The site on the bacterial 16S rRNA methyltransferase RsmD posed a mixed chemical problem: a binder had to cover a tryptophan and the isoleucines of a nearby helix while accommodating charged side chains and the polar backbone of a strand.

Target sequence: MRIIAGELRGRRLHRLEGKQTRPTSDRLRETIFNILSFRTRQAVVLDLFAGTGAMAIEALSRGAESAVLVDDSAQAISLIIQNIRAFSLEKKTRVQKWDIAQNLNFLRHDRPLFNLVFMDPPYNRNMIGPTLHHLLQSASLAAQACIVVEHSVLEPICFDHPEFELYDQRTYGKTKVSFLSFNPSWPLGHDQA

Starting minibinder: MKEKFLELYKKLKEDDEWKNYNPGFDKYEDPEEAYDEVSDDPDDVKQFIDFLEFLEELKKKLQ

A model of the two together, with the target as the first chain:
Amino acid sequence: MRIIAGELRGRRLHRLEGKQTRPTSDRLRETIFNILSFRTRQAVVLDLFAGTGAMAIEALSRGAESAVLVDDSAQAISLIIQNIRAFSLEKKTRVQKWDIAQNLNFLRHDRPLFNLVFMDPPYNRNMIGPTLHHLLQSASLAAQACIVVEHSVLEPICFDHPEFELYDQRTYGKTKVSFLSFNPSWPLGHDQA
Amino acid sequence: MKEKFLELYKKLKEDDEWKNYNPGFDKYEDPEEAYDEVSDDPDDVKQFIDFLEFLEELKKKLQ
Repeated sequence: MRIIAGELRGRRLHRLEGKQTRPTSDRLRETIFNILSFRTRQAVVLDLFAGTGAMAIEALSRGAESAVLVDDSAQAISLIIQNIRAFSLEKKTRVQKWDIAQNLNFLRHDRPLFNLVFMDPPYNRNMIGPTLHHLLQSASLAAQACIVVEHSVLEPICFDHPEFELYDQRTYGKTKVSFLSFNPSWPLGHDQA
Repeated sequence: MKEKFLELYKKLKEDDEWKNYNPGFDKYEDPEEAYDEVSDDPDDVKQFIDFLEFLEELKKKLQ
């Protein structure tokens, strides 16, 4: 697993040893960031279910301003910290071990507001809708924030939150990547990223 | 739980190497304000304490 473009291009990530890994391929990550294009510049990134931190670190390499990386696994948090230290990203990152399935309360009043969110929840666990709800409750998203959701073709993107709009979706084998935009309703509507 | 939270939070906030891994430090100068943010739910306080303890253990392993 390698950083594909930007300031950290070619650097290798530490990853979990074992055969249970479902790594986002370097090719899929390249495709996602090609679609994102210039949205990574000065982005305020939130990486939920961050794993190795590959998505957030790629964004930082491509000019993102900062990233918050969240995972509920101690093993993932240890890997994330190891990668952040290896790339000297400590001053641009924050790391939180947190059970995302319960809530995102630690993000309340977070500033600056997030404008680029990555979500790669465990497949087929019905976590997409609840996580989007928690993001709404946190009031931590900028208007027109982009939420990138990686999910199984067996788990269609489906949510009951009118603030989010699906505007692009790509399929890569058994994986889908869905791109949502956040459109706050009045009276949330005066905060700008 | 509050005393343990405040002790761990302050210890890590004052550590120049590790303070960036403790989210919320930039939001609050006073550790009691950080506690008040999560204190509505004891499970949230427990999760935060568990993370702070994990950071302390990881710090020891990397020295």

All structures were modelled, and each verdict on binding was predicted from the modelled interface rather than measured. Below, residues numbered up to 63 belong to the binder, and all higher numbers to the target.

The first variant combined Glu37→Leu, Asp44→Tyr and Phe54→Ser. Glu37 had hydrogen-bonded to the target's Arg108 and His109, Asp44 had rested on Trp98 while hydrogen-bonding to Asn103 and Asn105, and Phe54 had covered Ala74, Ile77 and Ser78. Predicted affinity was far lower than for the starting design. The variant could not be placed reliably, though tyrosine may have been too bulky for the aspartate's polar niche.

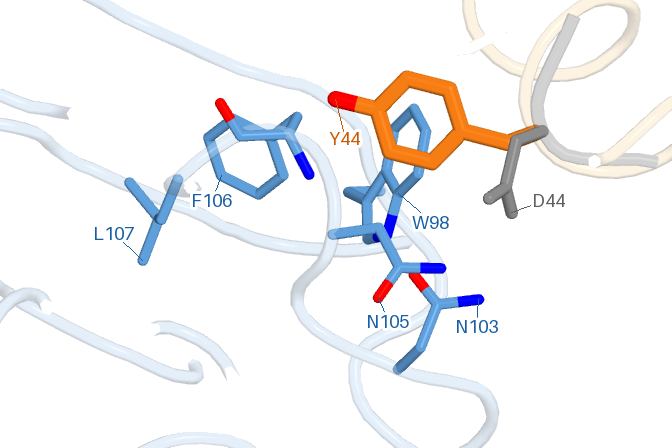
Asp44→Tyr laid onto the earlier design's pose near Trp98, Asn103 and Asn105, with the old side chain gray, the new one orange and target residues blue. The close-ups each come from a single predicted structure, whose polar contacts are dashed; some don't hold up in repeat predictions, and the text doesn't count them.

Asn20→Tyr, Pro23→Ser and Asp44→Phe replaced the same aspartate and two residues that had only grazed the target, near Glu90 and Arg94 respectively. The modelled interaction became much weaker. No dependable pose emerged, and an aromatic ring at position 44 was again a plausible cause.

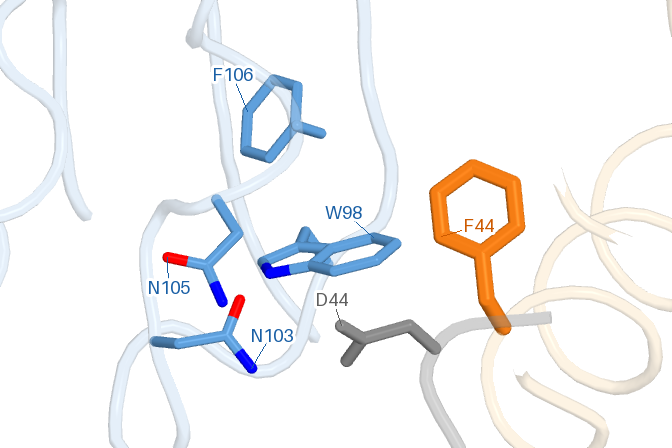
Asp44→Phe beside the target's Trp98, Asn103, Asn105 and Phe106.

Asp43→Asn, Phe51→Tyr and Phe54→Val all lay in the binder's fifth helix. Asp43 had skimmed Gln102, Phe51 had lain against Gln96 and Lys97, and Phe54 had faced the target helix. The set was predicted to strengthen binding and was carried forward. Tyr51 hydrogen-bonded to the Val95 backbone, Val54 met Ala74 and Lys97, and Asn43 made no lasting contact. The unchanged Asp50 gained a salt bridge to Lys97, suggesting a better fit along the strand.

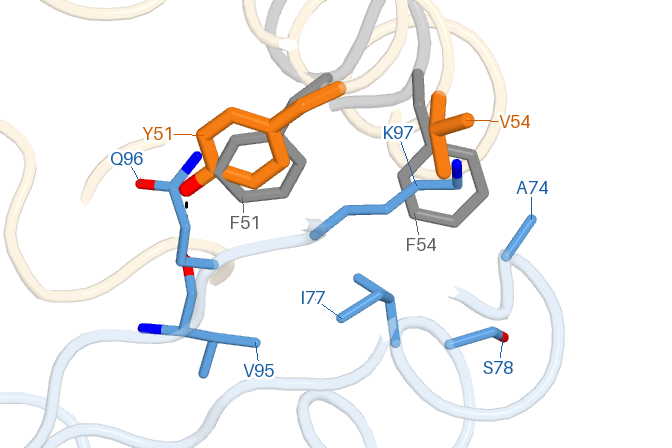
Phe51→Tyr and Phe54→Val with the target's Ala74, Ile77, Val95 and Lys97.

Asp44→Ser and Tyr51→Gln altered the partners of Trp98 and the Val95 backbone. Against the new best design so far, predicted affinity fell sharply. Both replacements kept the hydrogen bonds, but Gln51 no longer packed against Val95. Losing the aromatic surface or the aspartate's charge may have been responsible.

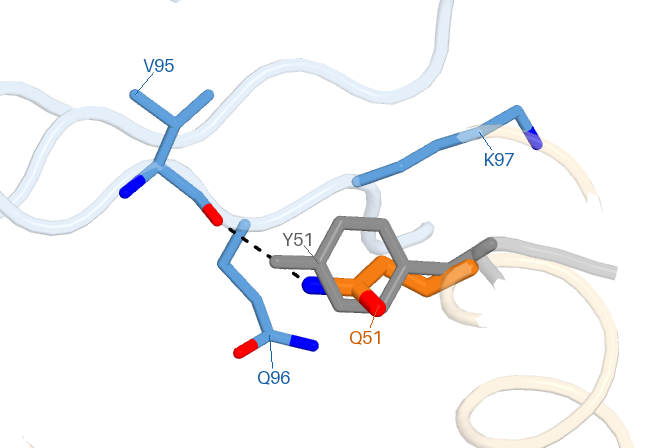
Tyr51→Gln against the target's Val95, Gln96 and Lys97.

Next came Gly24→Tyr, Glu37→Asn and Leu58→Phe. Gly24 had scarcely reached Arg94, Glu37 had contacted Phe106, Arg108 and His109, and Leu58 had sat on Ser78 and Ile81. The combination was expected to reduce affinity. Tyr24 reached Phe106 and Phe58 added Gln82, but this packing apparently did not offset the hydrogen bonds lost at position 37.

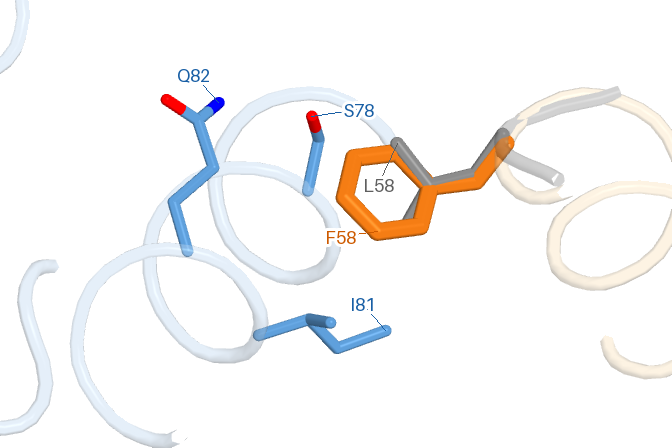
Leu58→Phe near the target's Ser78, Ile81 and Gln82.

Pro23→Gly, Glu37→Ala and Phe48→Trp changed a proline that had brushed Val95, the same glutamate, and a ring lying on Trp98. Together they were predicted to be neutral and were not kept. Gly23 formed a backbone hydrogen bond with Val95, and Trp48 spread across Gln96, Trp98 and Phe106. Ala37 lost hold of the target, so gains and losses may have cancelled.

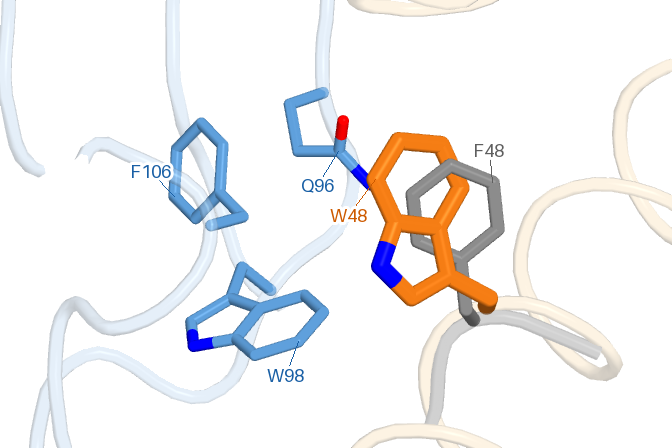
Phe48→Trp with the target's Gln96, Trp98 and Phe106.

Phe48→Trp, at the Trp98 contact, was then paired with Tyr51→Phe, which removed the hydroxyl facing Val95. Predicted affinity was higher, and this became the best design so far. Trp48 covered Gln96 as well as Trp98, while Phe51 kept its packing without the hydrogen bond. The broader indole was the likelier source of the gain, although neither mutation was tested alone.

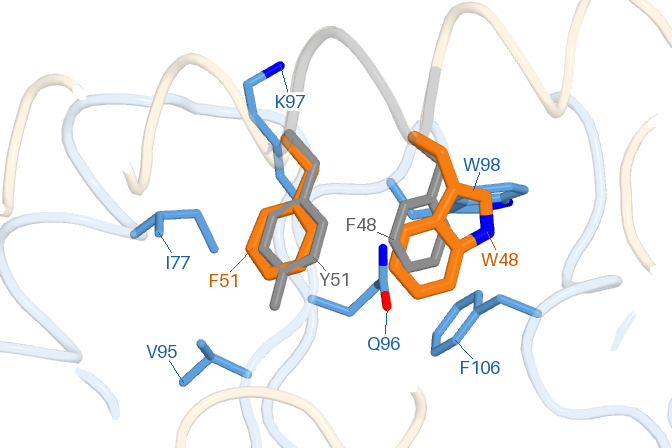
Tyr51→Phe and Phe48→Trp along target residues Val95 to Trp98.

Gly24→Glu and Phe51→Tyr followed. Gly24 had lacked a stable contact, and Phe51 had spanned Val95 to Lys97. The modelled interaction grew stronger, and both mutations were kept. Glu24 formed a salt bridge with Arg94 despite the nearby negative charge of Asp110, Tyr51 regained its bond to Val95, and Asn22 gained a hydrogen bond to Arg94. These polar links probably secured the strand together.

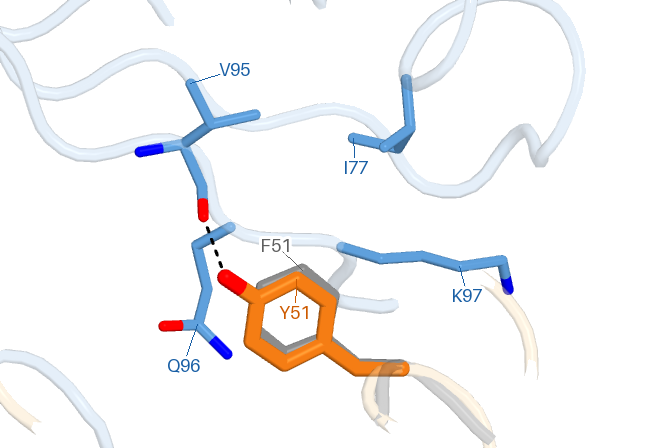
Phe51→Tyr beside the target's Ile77, Val95, Gln96 and Lys97.

Another variant carried Asn22→Leu, Pro23→Gly and Val54→Phe. Asn22, in a binder loop, had hydrogen-bonded to Arg94 and Gln96, Pro23 had leaned on Arg94, and Val54 had touched Ala74 and Lys97. Binding was predicted to weaken greatly. Phe54 added Ile77 and Ser78, but Leu22 disengaged, Gly23 hardly met Arg94, and Trp18 and Tyr21 lost packing. Removing both the amide and the rigid proline probably loosened this segment.

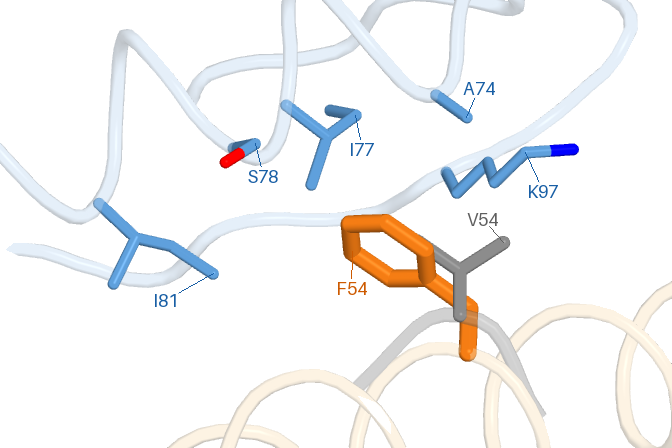
Val54→Phe among the target's Ala74, Ile77, Ser78, Ile81 and Lys97.

Asn20→Lys and Asn43→Leu replaced one amide resting against Glu90 and another at the fringe of Gln102 and Asn103. The pair was predicted to be deleterious. Lys20 gained a salt bridge to Glu90, Leu43 stayed peripheral, and Leu58 lost Ile77. The contacts did not clearly explain the result.

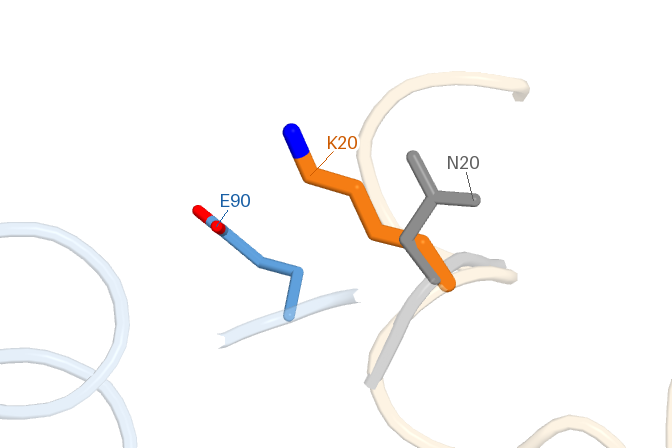
Asn20→Lys next to the target's Glu90.

With Asn20→Tyr and Asn22→Trp, rings replaced the Glu90 contact and the amide bridging Arg94 and Gln96. Predicted affinity dropped steeply. Tyr20 lay against Glu90 and Lys91, but Trp22 found no steady partner and Tyr21 lost its backbone hydrogen bond to Val95. The added bulk may have pushed the segment off the strand.

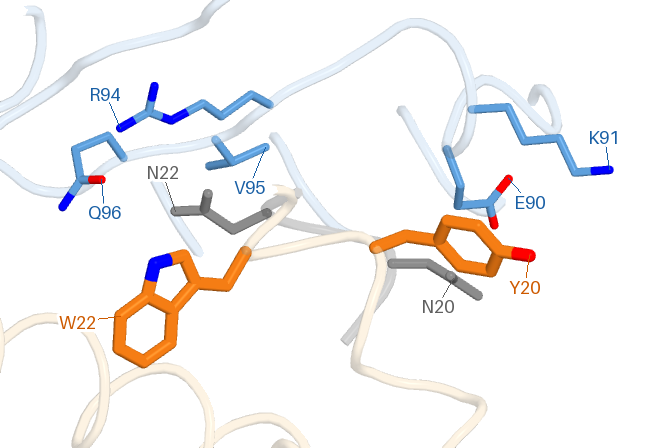
Asn20→Tyr and Asn22→Trp with the target's Glu90, Lys91 and Arg94 to Gln96.

Asp44→Tyr and Leu58→Phe changed the residue bonded to Asn103 and Asn105 and the leucine on Ile77 and Ser78. They were expected to reduce affinity severely. The pose was uncertain, as in every variant with a ring at position 44, which pointed to crowding there.

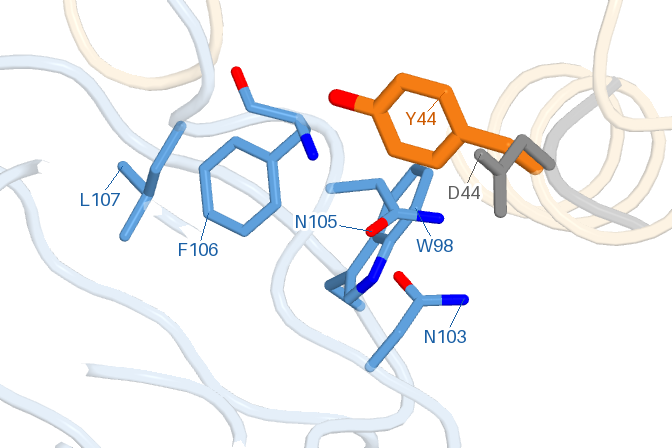
Asp44→Tyr laid onto the earlier design's pose, near the target's Trp98, Asn103 and Asn105.

Tyr21→Phe and Trp48→Phe trimmed two aromatics. Tyr21 had contacted Ile81, Ile84, Glu90 and the Val95 backbone, and Trp48 had covered Gln96 and Trp98. The modelled interaction was far weaker. Phe21 kept its packing but lost the backbone bond, Phe48 traded Gln96 for Phe106, and Asn22 lost its hydrogen bonds. Since a backbone bond does not use the hydroxyl, the segment had probably shifted.

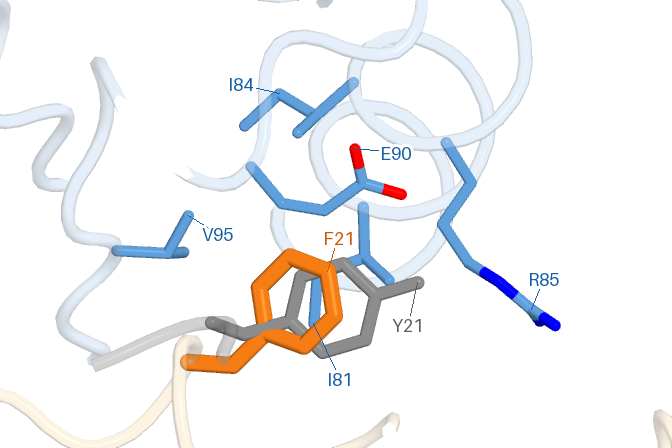
Tyr21→Phe amid the target's Ile81, Ile84, Arg85, Glu90 and Val95.

Trp18→Ser removed a ring from Ile81, and Leu62→Tyr enlarged a residue just within reach of Arg85. Predicted affinity was lower. Tyr62 settled against Arg85, but Ser18 made no stable contact and both Tyr21 and Asn22 lost interactions. Trp18 may have helped to position its neighbours.

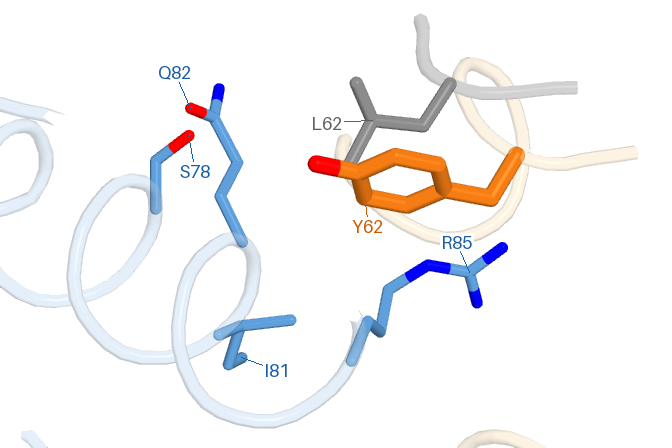
Leu62→Tyr by the target's Ser78, Ile81, Gln82 and Arg85.

Glu24→Met and Glu37→Ala neutralized the partner of Arg94 and a glutamate that by then had no persistent target contact. This was predicted to weaken binding. Neither new residue engaged the target, and Asn22 also let go of Arg94, making the lost salt bridge the likelier cause.

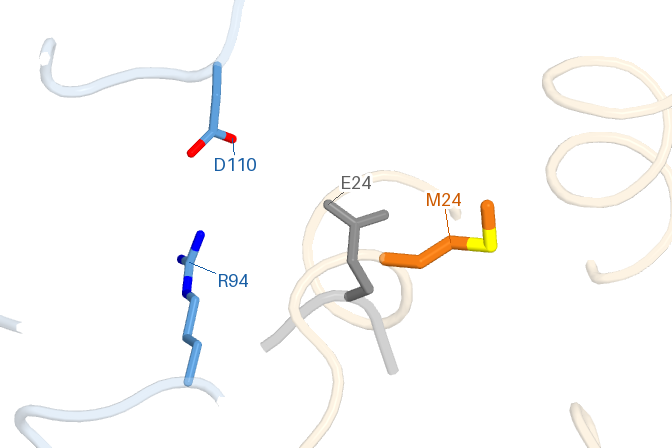
Glu24→Met with the target's Arg94 and Asp110.

Asn20→Pro and Trp48→Asp replaced the residues lying on Glu90 and on Gln96 and Trp98, respectively. The prediction was strongly deleterious, and no reliable complex emerged. Proline could have distorted the binder's second helix, and a small carboxylate was probably a poor substitute for the indole surface.

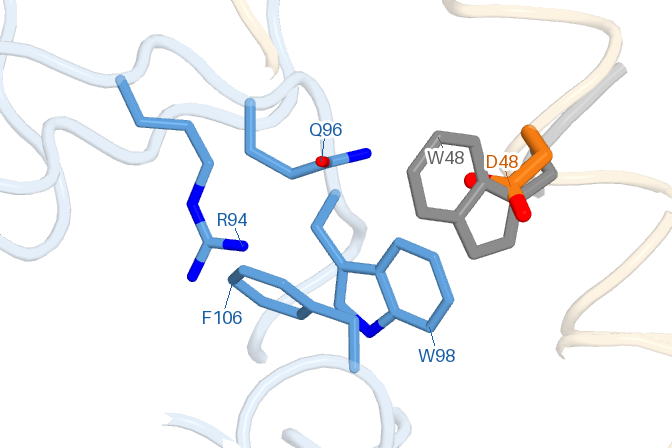
Trp48→Asp near the target's Arg94, Gln96, Trp98 and Phe106.

Glu24→Asp, Asp50→Glu and Val54→Leu each changed a side chain by one carbon. Glu24 had paired with Arg94, Asp50 with Lys97, and Val54 had touched Ala74 and Lys97. Predicted affinity was much lower. Glu50 kept its salt bridge and Leu54 exchanged Lys97 for Ile77, while Asp24 and Asn22 both lost the target. Aspartate may have been too short to reach Arg94, though reduced packing on Lys97 could also have mattered.

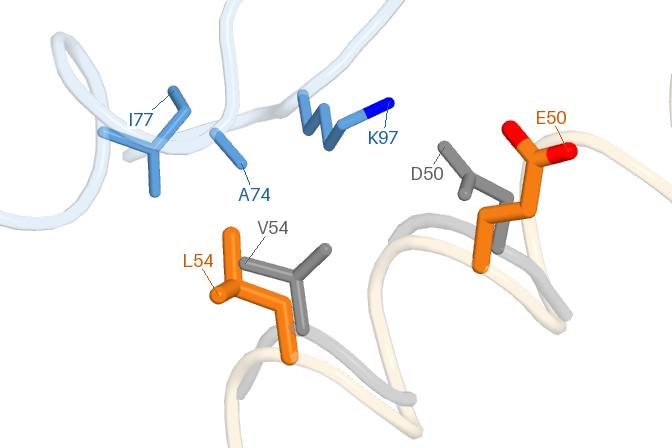
Val54→Leu and Asp50→Glu beside the target's Ala74, Ile77 and Lys97.

The best design overall carried Gly24→Glu, Asp43→Asn, Phe48→Trp, Phe51→Tyr and Phe54→Val. Its interface was modelled with confidence, and its predicted affinity was far higher than that of the starting design.

Final sequence: MKEKFLELYKKLKEDDEWKNYNPEFDKYEDPEEAYDEVSDDPNDVKQWIDYLEVLEELKKKLQ

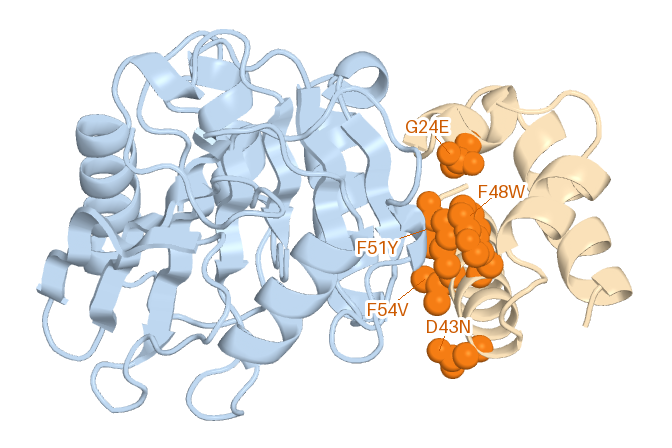
The final complex, with the target pale blue, the binder pale orange and side chains that differ from the start as orange spheres.

The predictions favored a binder that engaged the target strand from Arg94 to Trp98 with both packing and polar bonds, although mutations always came in groups and single-residue preferences remained inferences. In the fifth helix, this meant a small acidic residue at 44 for Asn103 and Asn105, a broad aromatic at 48 over Gln96 and Trp98, and an aromatic at 51, where tyrosine could also bond to the Val95 backbone. Asp50 and a compact Val54 met Lys97, and Leu58 rested on the target helix.

In the binder's other contact segment, the models favored Trp18 and Tyr21 against the target's isoleucines, an amide at 22 for Arg94 and Gln96, and an acid at 24 long enough to reach Arg94. They disfavored variants with rings at 44, hydrophobic residues at 22, or non-aromatic residues at 48 or 51. Extra contacts at the rim brought no predicted gain when the network around Arg94 was disturbed.